# Tuning a minibinder against TcrA, side chain by side chain

The starting design is a 65-residue minibinder with three helices and a short strand, set against the transcriptional regulatory protein TcrA from Gordonia sp. MP11Mi. The structures and all effects on binding are a computer model's informed estimates, not measurements.

Target sequence: MKVLVIDDDPAIAETVRRTMVSQGWTAAVAADGITGLDAASGDDFDVIVLDIMMPGRSGYEVVRDLRRSGVWTPVLMLASAQSASSLGSSSRG

Starting design: SEKEEFEKARKEYADTFKKAGIKFMKAPPEEFLEELSDEERERYYKIVLKVYLILAPEYKKILNN

Backbone model:
């Protein structure tokens, strides 16, 4: 099984990578959406772990571009609690 | 279904991750899956669930418990 981790936070990416390798997976890391999109298009991955909040190109934009390119690799999105909280918190008040 | 199993697992961890401000995991919105057959969507959620069950406990450990 091979996983691609797309996340600009190196601590999170390394934690995901090490954890998946400990379970017998092959793991690769991309630090941004452009590099991640290229990696996902150029190699066979069984699953992508993909951060939503990245500078430049968001995780949703990466998924959209993958699907437009004919890549249907399964994606598990990472969302920050701060993102979720800002939709329902005092940030509007 | 595999989607229901994934959502059940995700819900079990979601409050813990939210309280700690740690990133938590979810599948893409359903519209990104529309082009898949029922069989392909089941396979999608099966592997996403497998990865979730590997990673979620590690994220929980980061919460200093």
């Amino acid at each position: 099984m091979k996983v691609l981790v797309i996340d600009d936070d190196p601590a999170i990416a390394e934690t995901v990578r090490r954890t998946m390798v400990s379970q017998g997976w092959t793991a690769a890391v991309a630090a941004d959406g452009i590099t991640g999109l290229d990696a996902a298009s150029g190699d066979d991955f069984d699953v992508i772990v993909l951060d939503i909040m990245m500078p430049g190109r968001s995780g949703y934009e990466v998924v959209r571009d993958l699907r437009r390119s004919g890549v249907w690799t399964p994606v598990l999105m990472l969302a920050s609690a701060q993102s979720a909280s800002s939709l329902g918190s005092s940030s509007r008040g | 279904s595999e989607k229901e199993e994934f959502e059940k697992a995700r819900k079990e961890y979601a409050d813990t991750f939210k309280k700690a401000g740690i990133k938590f995991m979810k599948a893409p919105p359903e519209e990104f899956l529309e082009e898949l057959s029922d069989e392909e969507r089941e396979r999608y959620y099966k592997i996403v669930l497998k990865v979730y069950l590997i990673l979620a406990p590690e994220y929980k450990k980061i919460l200093n418990n």

The binder's strand pairs with a target strand, its F24 and K26 making backbone hydrogen bonds to target A79 and M77. Binder helix 3 lays I47, V51, I54 and L55 across a mostly hydrophobic patch that includes target V16, M20, W25, V47 and L76. On the other flank, binder P29, F32 and L36 meet target Y60, V63 and W72.

Replacements are always in the binder, and each mutant is built on and compared with the baseline, the best design so far.

## 1. M25K and E35I

This mutant underperforms in silico and is set aside. Binder M25 rests on target L76 and L78, whereas lysine finds no lasting partner. I35 leans on target W72, which the glutamate only grazes, but the pose shifts and binder K23 loses its salt bridges to target D7 and D51. A charge facing two leucines is the likelier problem.

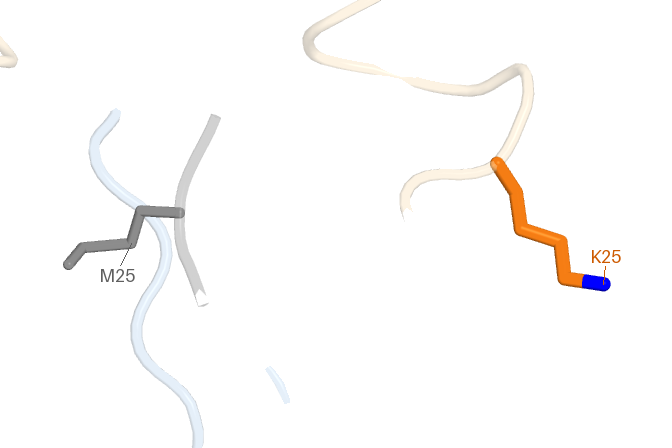
M25K, with the old binder overlaid on the new pose and the old side chain gray, the new orange; target residues, blue in these close-ups, are too distant to appear. Dashes in these pictures mark polar contacts in a single prediction; only those that persist from model to model count as bonds in the text.

## 2. A27S and Y59F

Predicted affinity is essentially unchanged, so the baseline stays. Serine, like alanine, only brushes the target strand. Without its hydroxyl, binder residue 59 keeps target V16 and trades L78 for I12, apparently an even exchange of hydrophobic neighbours.

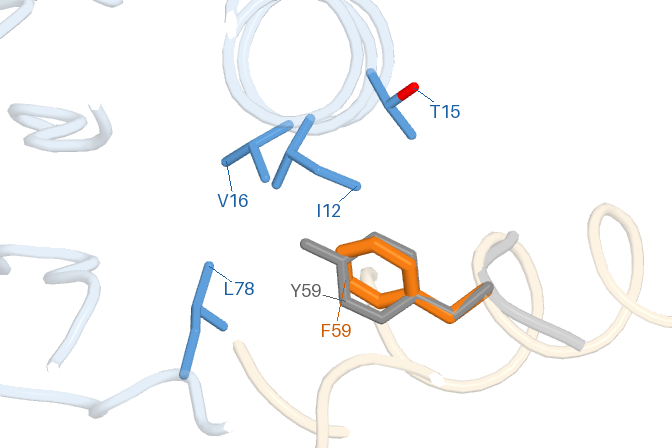
Y59F with target I12, T15, V16 and L78.

## 3. F24W and M25T

The modelled interaction holds level, and neither replacement is kept. Tryptophan preserves the backbone hydrogen bond to target A79 but loses the phenylalanine's packing there. Threonine keeps target L78 and gives up L76. Its branched side chain suits a strand, which may offset the reduced contact.

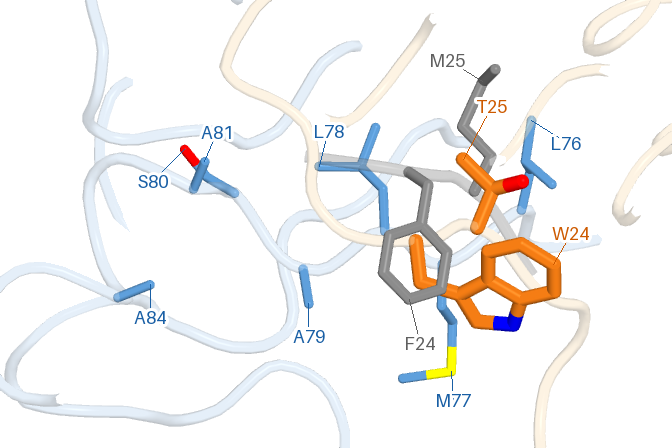
F24W and M25T beside the target stretch from L76 to A81.

## 4. F24E and P28E

Predicted affinity rises, making this the new baseline. Binder P28 sits against target V75 and M77; glutamate instead lies along V63 and forms a salt bridge with R67. E24 retains the backbone bond to target A79 without the ring's packing. The gain comes even though binder K23 loses both salt bridges. The new charge pair is a plausible cause, though the two replacements are not separated.

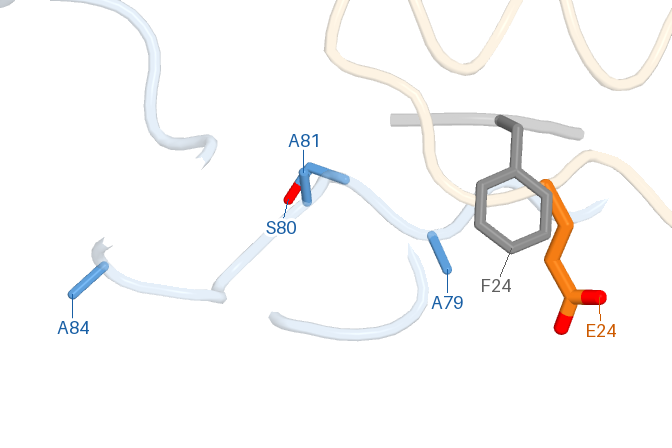
F24E near target A79, S80, A81 and A84.

## 5. E28I and I54L

The result is a predicted loss, and the baseline stands. Isoleucine at 28 returns to target V75 and M77 but cannot pair with R67. Leucine at 54 keeps target M20 and Q23 while losing W25. Binder K23 recovers its salt bridges, which suggests they do not make up for what is lost.

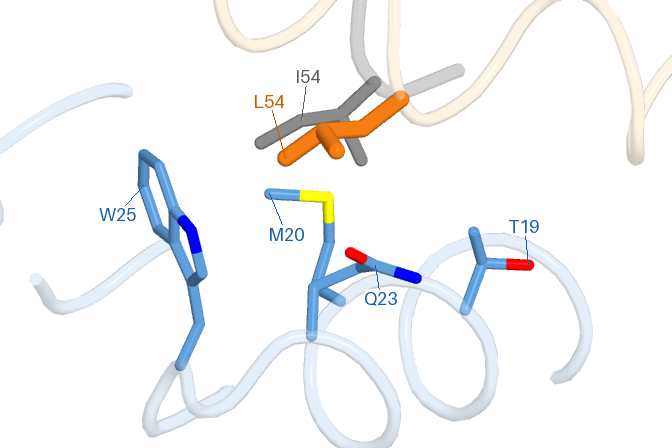
I54L with target T19, M20, Q23 and W25.

## 6. E24I and Y44F

The modelled interaction gets weaker, so both are dropped. Binder residue 24 loses its backbone bond to target A79 and only skims M77 and L78. F44 still touches target P74, but has no hydroxyl to bond to the V75 backbone as tyrosine does. Either missing hydrogen bond could account for the decline.

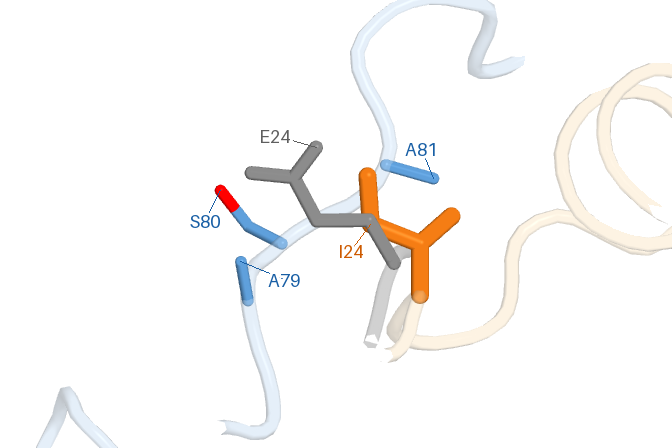
E24I beside target A79, S80 and A81.

## 7. M25I and V48I

This pair outperforms the baseline in silico and replaces it. The extra carbon at binder position 48 reaches target P74 while keeping L76. I25 touches target L76 here, without methionine's contact to L78. Isoleucine favors strands, so a steadier strand, fuller packing around L76, or both may be responsible.

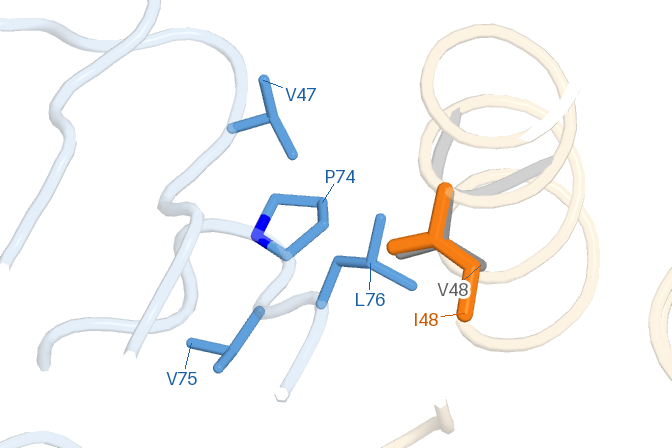
V48I with target V47, P74, V75 and L76.

## 8. I22Y and P29W

Predicted affinity falls, and the mutant is discarded. Tyrosine adds target I12 to the isoleucine's contact with L78. Tryptophan spreads over target G59, Y60, V63 and M77, where proline touches only Y60. Binder K26 loses a hydrogen bond to Y60 as binder E31 gains one. The broader contacts do not explain the loss; giving up proline's rigidity is one possibility.

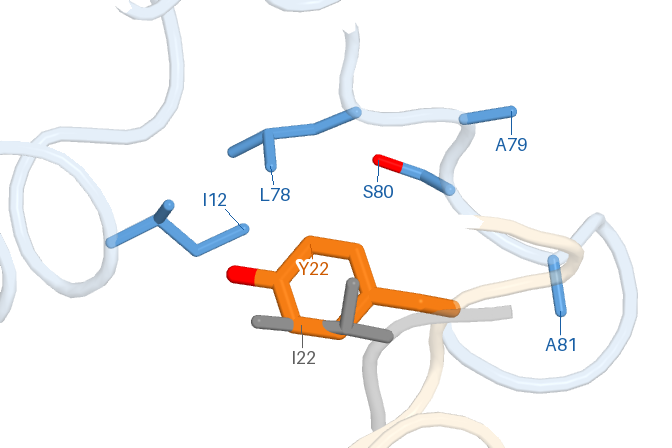
I22Y with target I12 and L78 to A81.

## 9. F6Y and A27L

This mutant underperforms by a wide margin in silico, leaving the baseline in place. Binder F6 packs against target L76, but tyrosine has no stable contact, and L27 still only grazes the target. Binder G21 and K23 also lose backbone bonds to target A81 and A79. A hydroxyl in hydrophobic surroundings or extra bulk at 27 may be disturbing the strand pairing.

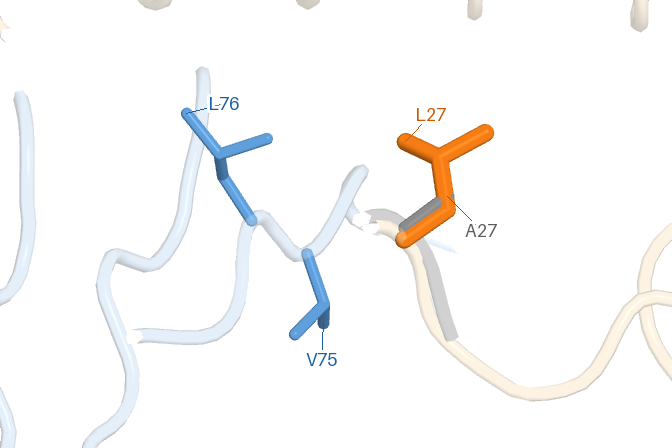
A27L next to target V75 and L76.

## 10. F32Y and P57K

Here there is a large predicted gain, and the mutant becomes the baseline. Binder F32 touches target V63 and R64, while tyrosine lies against R64, R67 and W72. An aromatic ring with a polar tip suits arginine and tryptophan neighbours. Position 57 has no steady target contact either way, but removing a proline from helix 3 could stabilize the binder, so the credit cannot be assigned to one replacement.

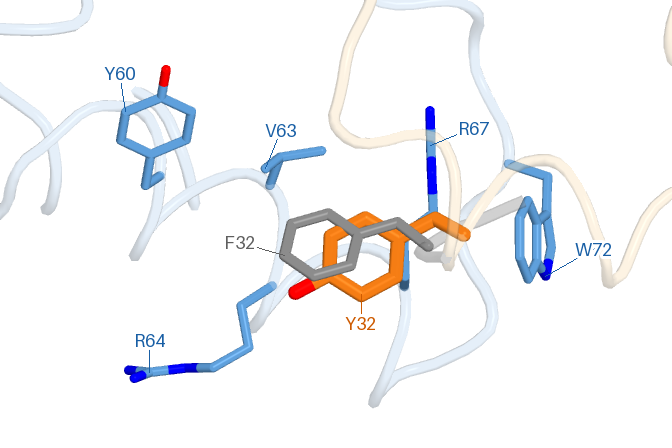
F32Y among target Y60, V63, R64, R67 and W72.

## 11. E28A and I54V

The modelled interaction weakens, and neither goes forward. Alanine touches target V63, V75 and M77 but forfeits the R67 salt bridge. The shorter valine keeps only target Q23, losing M20 and W25, and binder V51 loses W25 too. Both the missing charge and the thinner packing probably cost something.

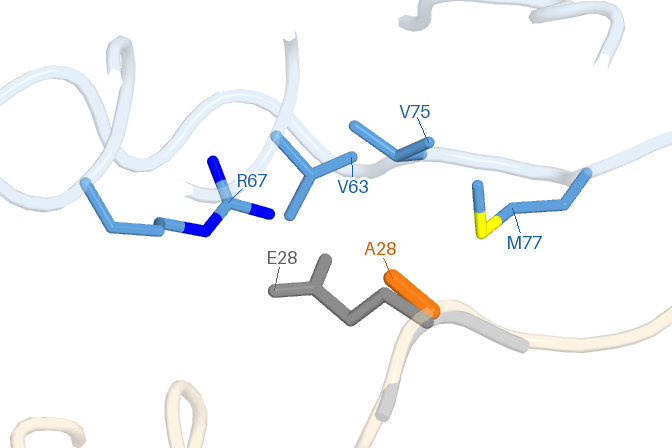
E28A with target V63, R67, V75 and M77.

## 12. P29I and E58N

Predicted affinity drops, so the baseline is retained. Isoleucine fails to keep the proline's contact with target Y60. Asparagine stays against target T19 and adds a hydrogen bond to it. Since position 58 loses nothing visible, suspicion falls on removing the loop proline, as in mutant 8.

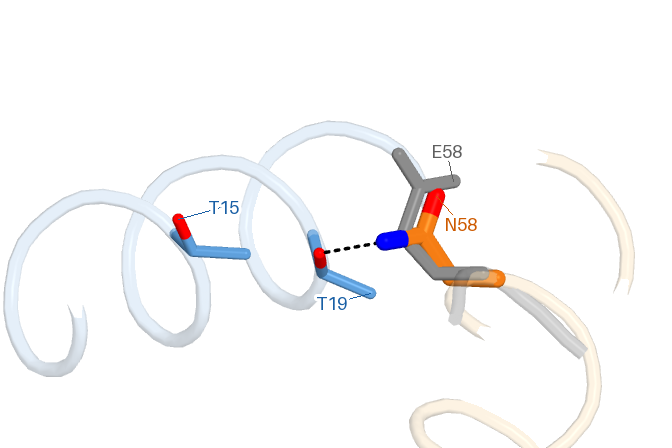
E58N beside target T15 and T19.

## 13. G21W and E28W

The predicted loss is large, and both are rejected. W21 keeps glycine's backbone bond to target A81 and adds nothing. W28 covers target V63, R67, W72, P74 and V75 and gains a backbone bond to V75, but the salt bridge is gone. Binder I22 and Y32 also lose target L78 and R64, respectively, so the big rings may be displacing useful neighbours.

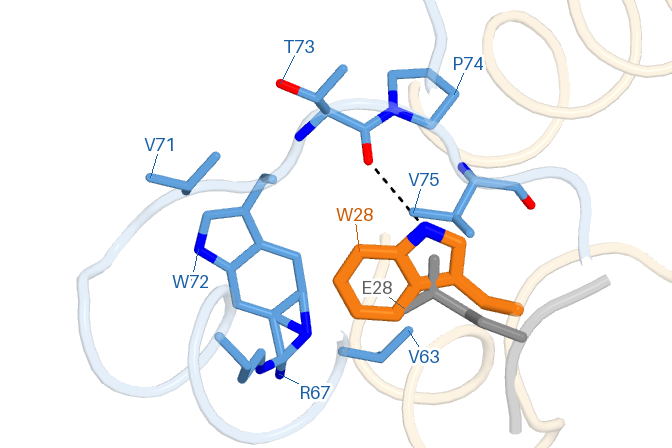
E28W with target V63, R67 and V71 to V75.

## 14. Y44R and E58K

In silico this mutant ties with the baseline, which stays. Arginine keeps target P74, adds W72 and swaps the tyrosine's hydrogen bond to the V75 backbone for one to the W72 backbone. It also brings a positive charge near target R67, perhaps cancelling any benefit. K58 touches target T15 as well as T19, uncharged partners that seem to accept either charge.

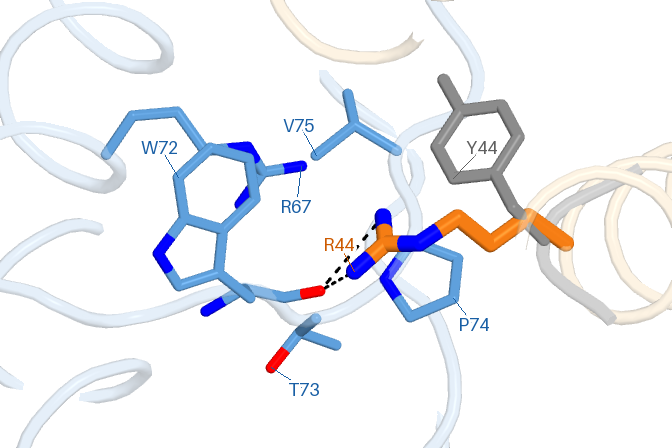
Y44R with target R67 and W72 to V75.

## 15. I54L and Y59F

There is no clear change in predicted affinity, and the pair is not adopted. L54 keeps target M20, Q23 and W25, and F59 touches target T15 just as tyrosine does. Leucine looks acceptable here, which points toward E28I as the trouble in mutant 5, although that baseline was different.

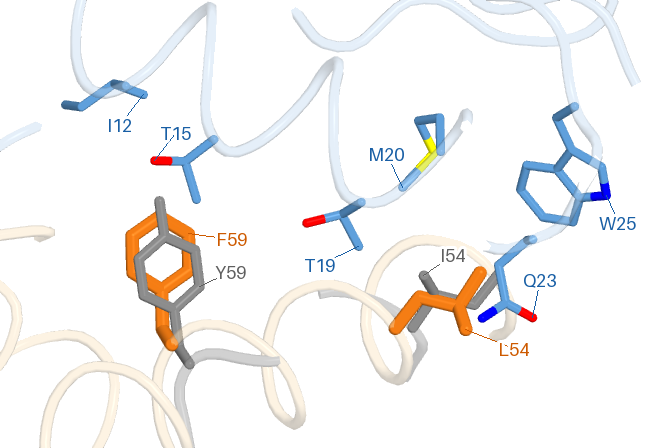
I54L and Y59F with target I12, T15, T19, M20, Q23 and W25.

## 16. E24Q and L55K

This mutant underperforms in silico and is not kept. Glutamine preserves the backbone bond to target A79 and adds contact with target I52. Lysine hydrogen-bonds to target T19 but loses the leucine's packing on V16. Placing a charge on the hydrophobic face of helix 3 is the more likely cost.

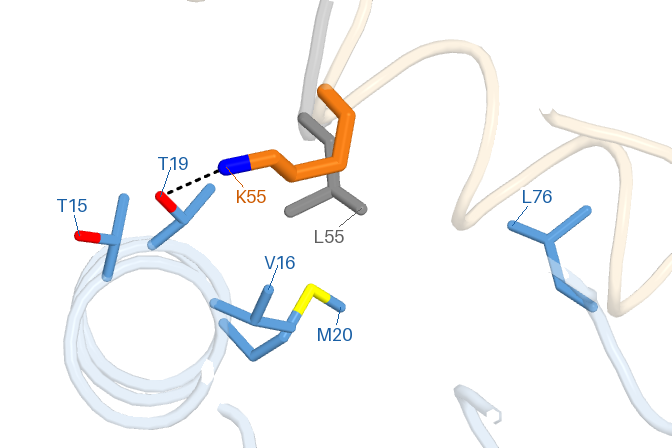
L55K with target T15, V16, T19, M20 and L76.

## What TcrA wants from a binder

The best design is mutant 10, which carries F24E, M25I, P28E, F32Y, V48I and P57K. Its modelled interaction is far stronger than the starting design's, and its interface is predicted with confidence.

Final design: SEKEEFEKARKEYADTFKKAGIKEIKAEPEEYLEELSDEERERYYKIILKVYLILAKEYKKILNN

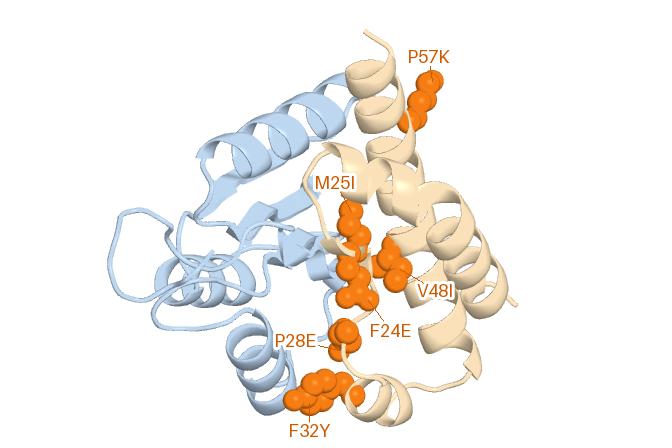
The final complex, with the target pale blue, the binder pale orange and side chains that differ from the start as orange spheres.

Since replacements come in pairs, single-position preferences are inferences. The predictions favor intact backbone pairing between binder residues 21 to 26 and target M77, A79 and A81. Around target L76 and L78 they favor hydrophobic side chains: F6, I22, I25 and I48. On helix 3, V51, isoleucine or leucine at 54, and L55 cover target V16, M20 and W25.

Near target R67, the predictions favor glutamate at 28 for the salt bridge, with tyrosine at 32 against R64, R67 and W72. They also favor proline at 29 against target Y60, and a side chain at 44 that can hydrogen-bond to the target backbone. Lysine in place of proline at 57 may help through the fold, while 58 and 59 appear more forgiving.

The predictions argue against lysine at 25 or 55, shrinking 54, bulk at 27 and any tested substitute for E28. Large aromatics at 21, 22, 28 and 29 appear only in mutants with weaker predicted binding, even where they touch more of the target.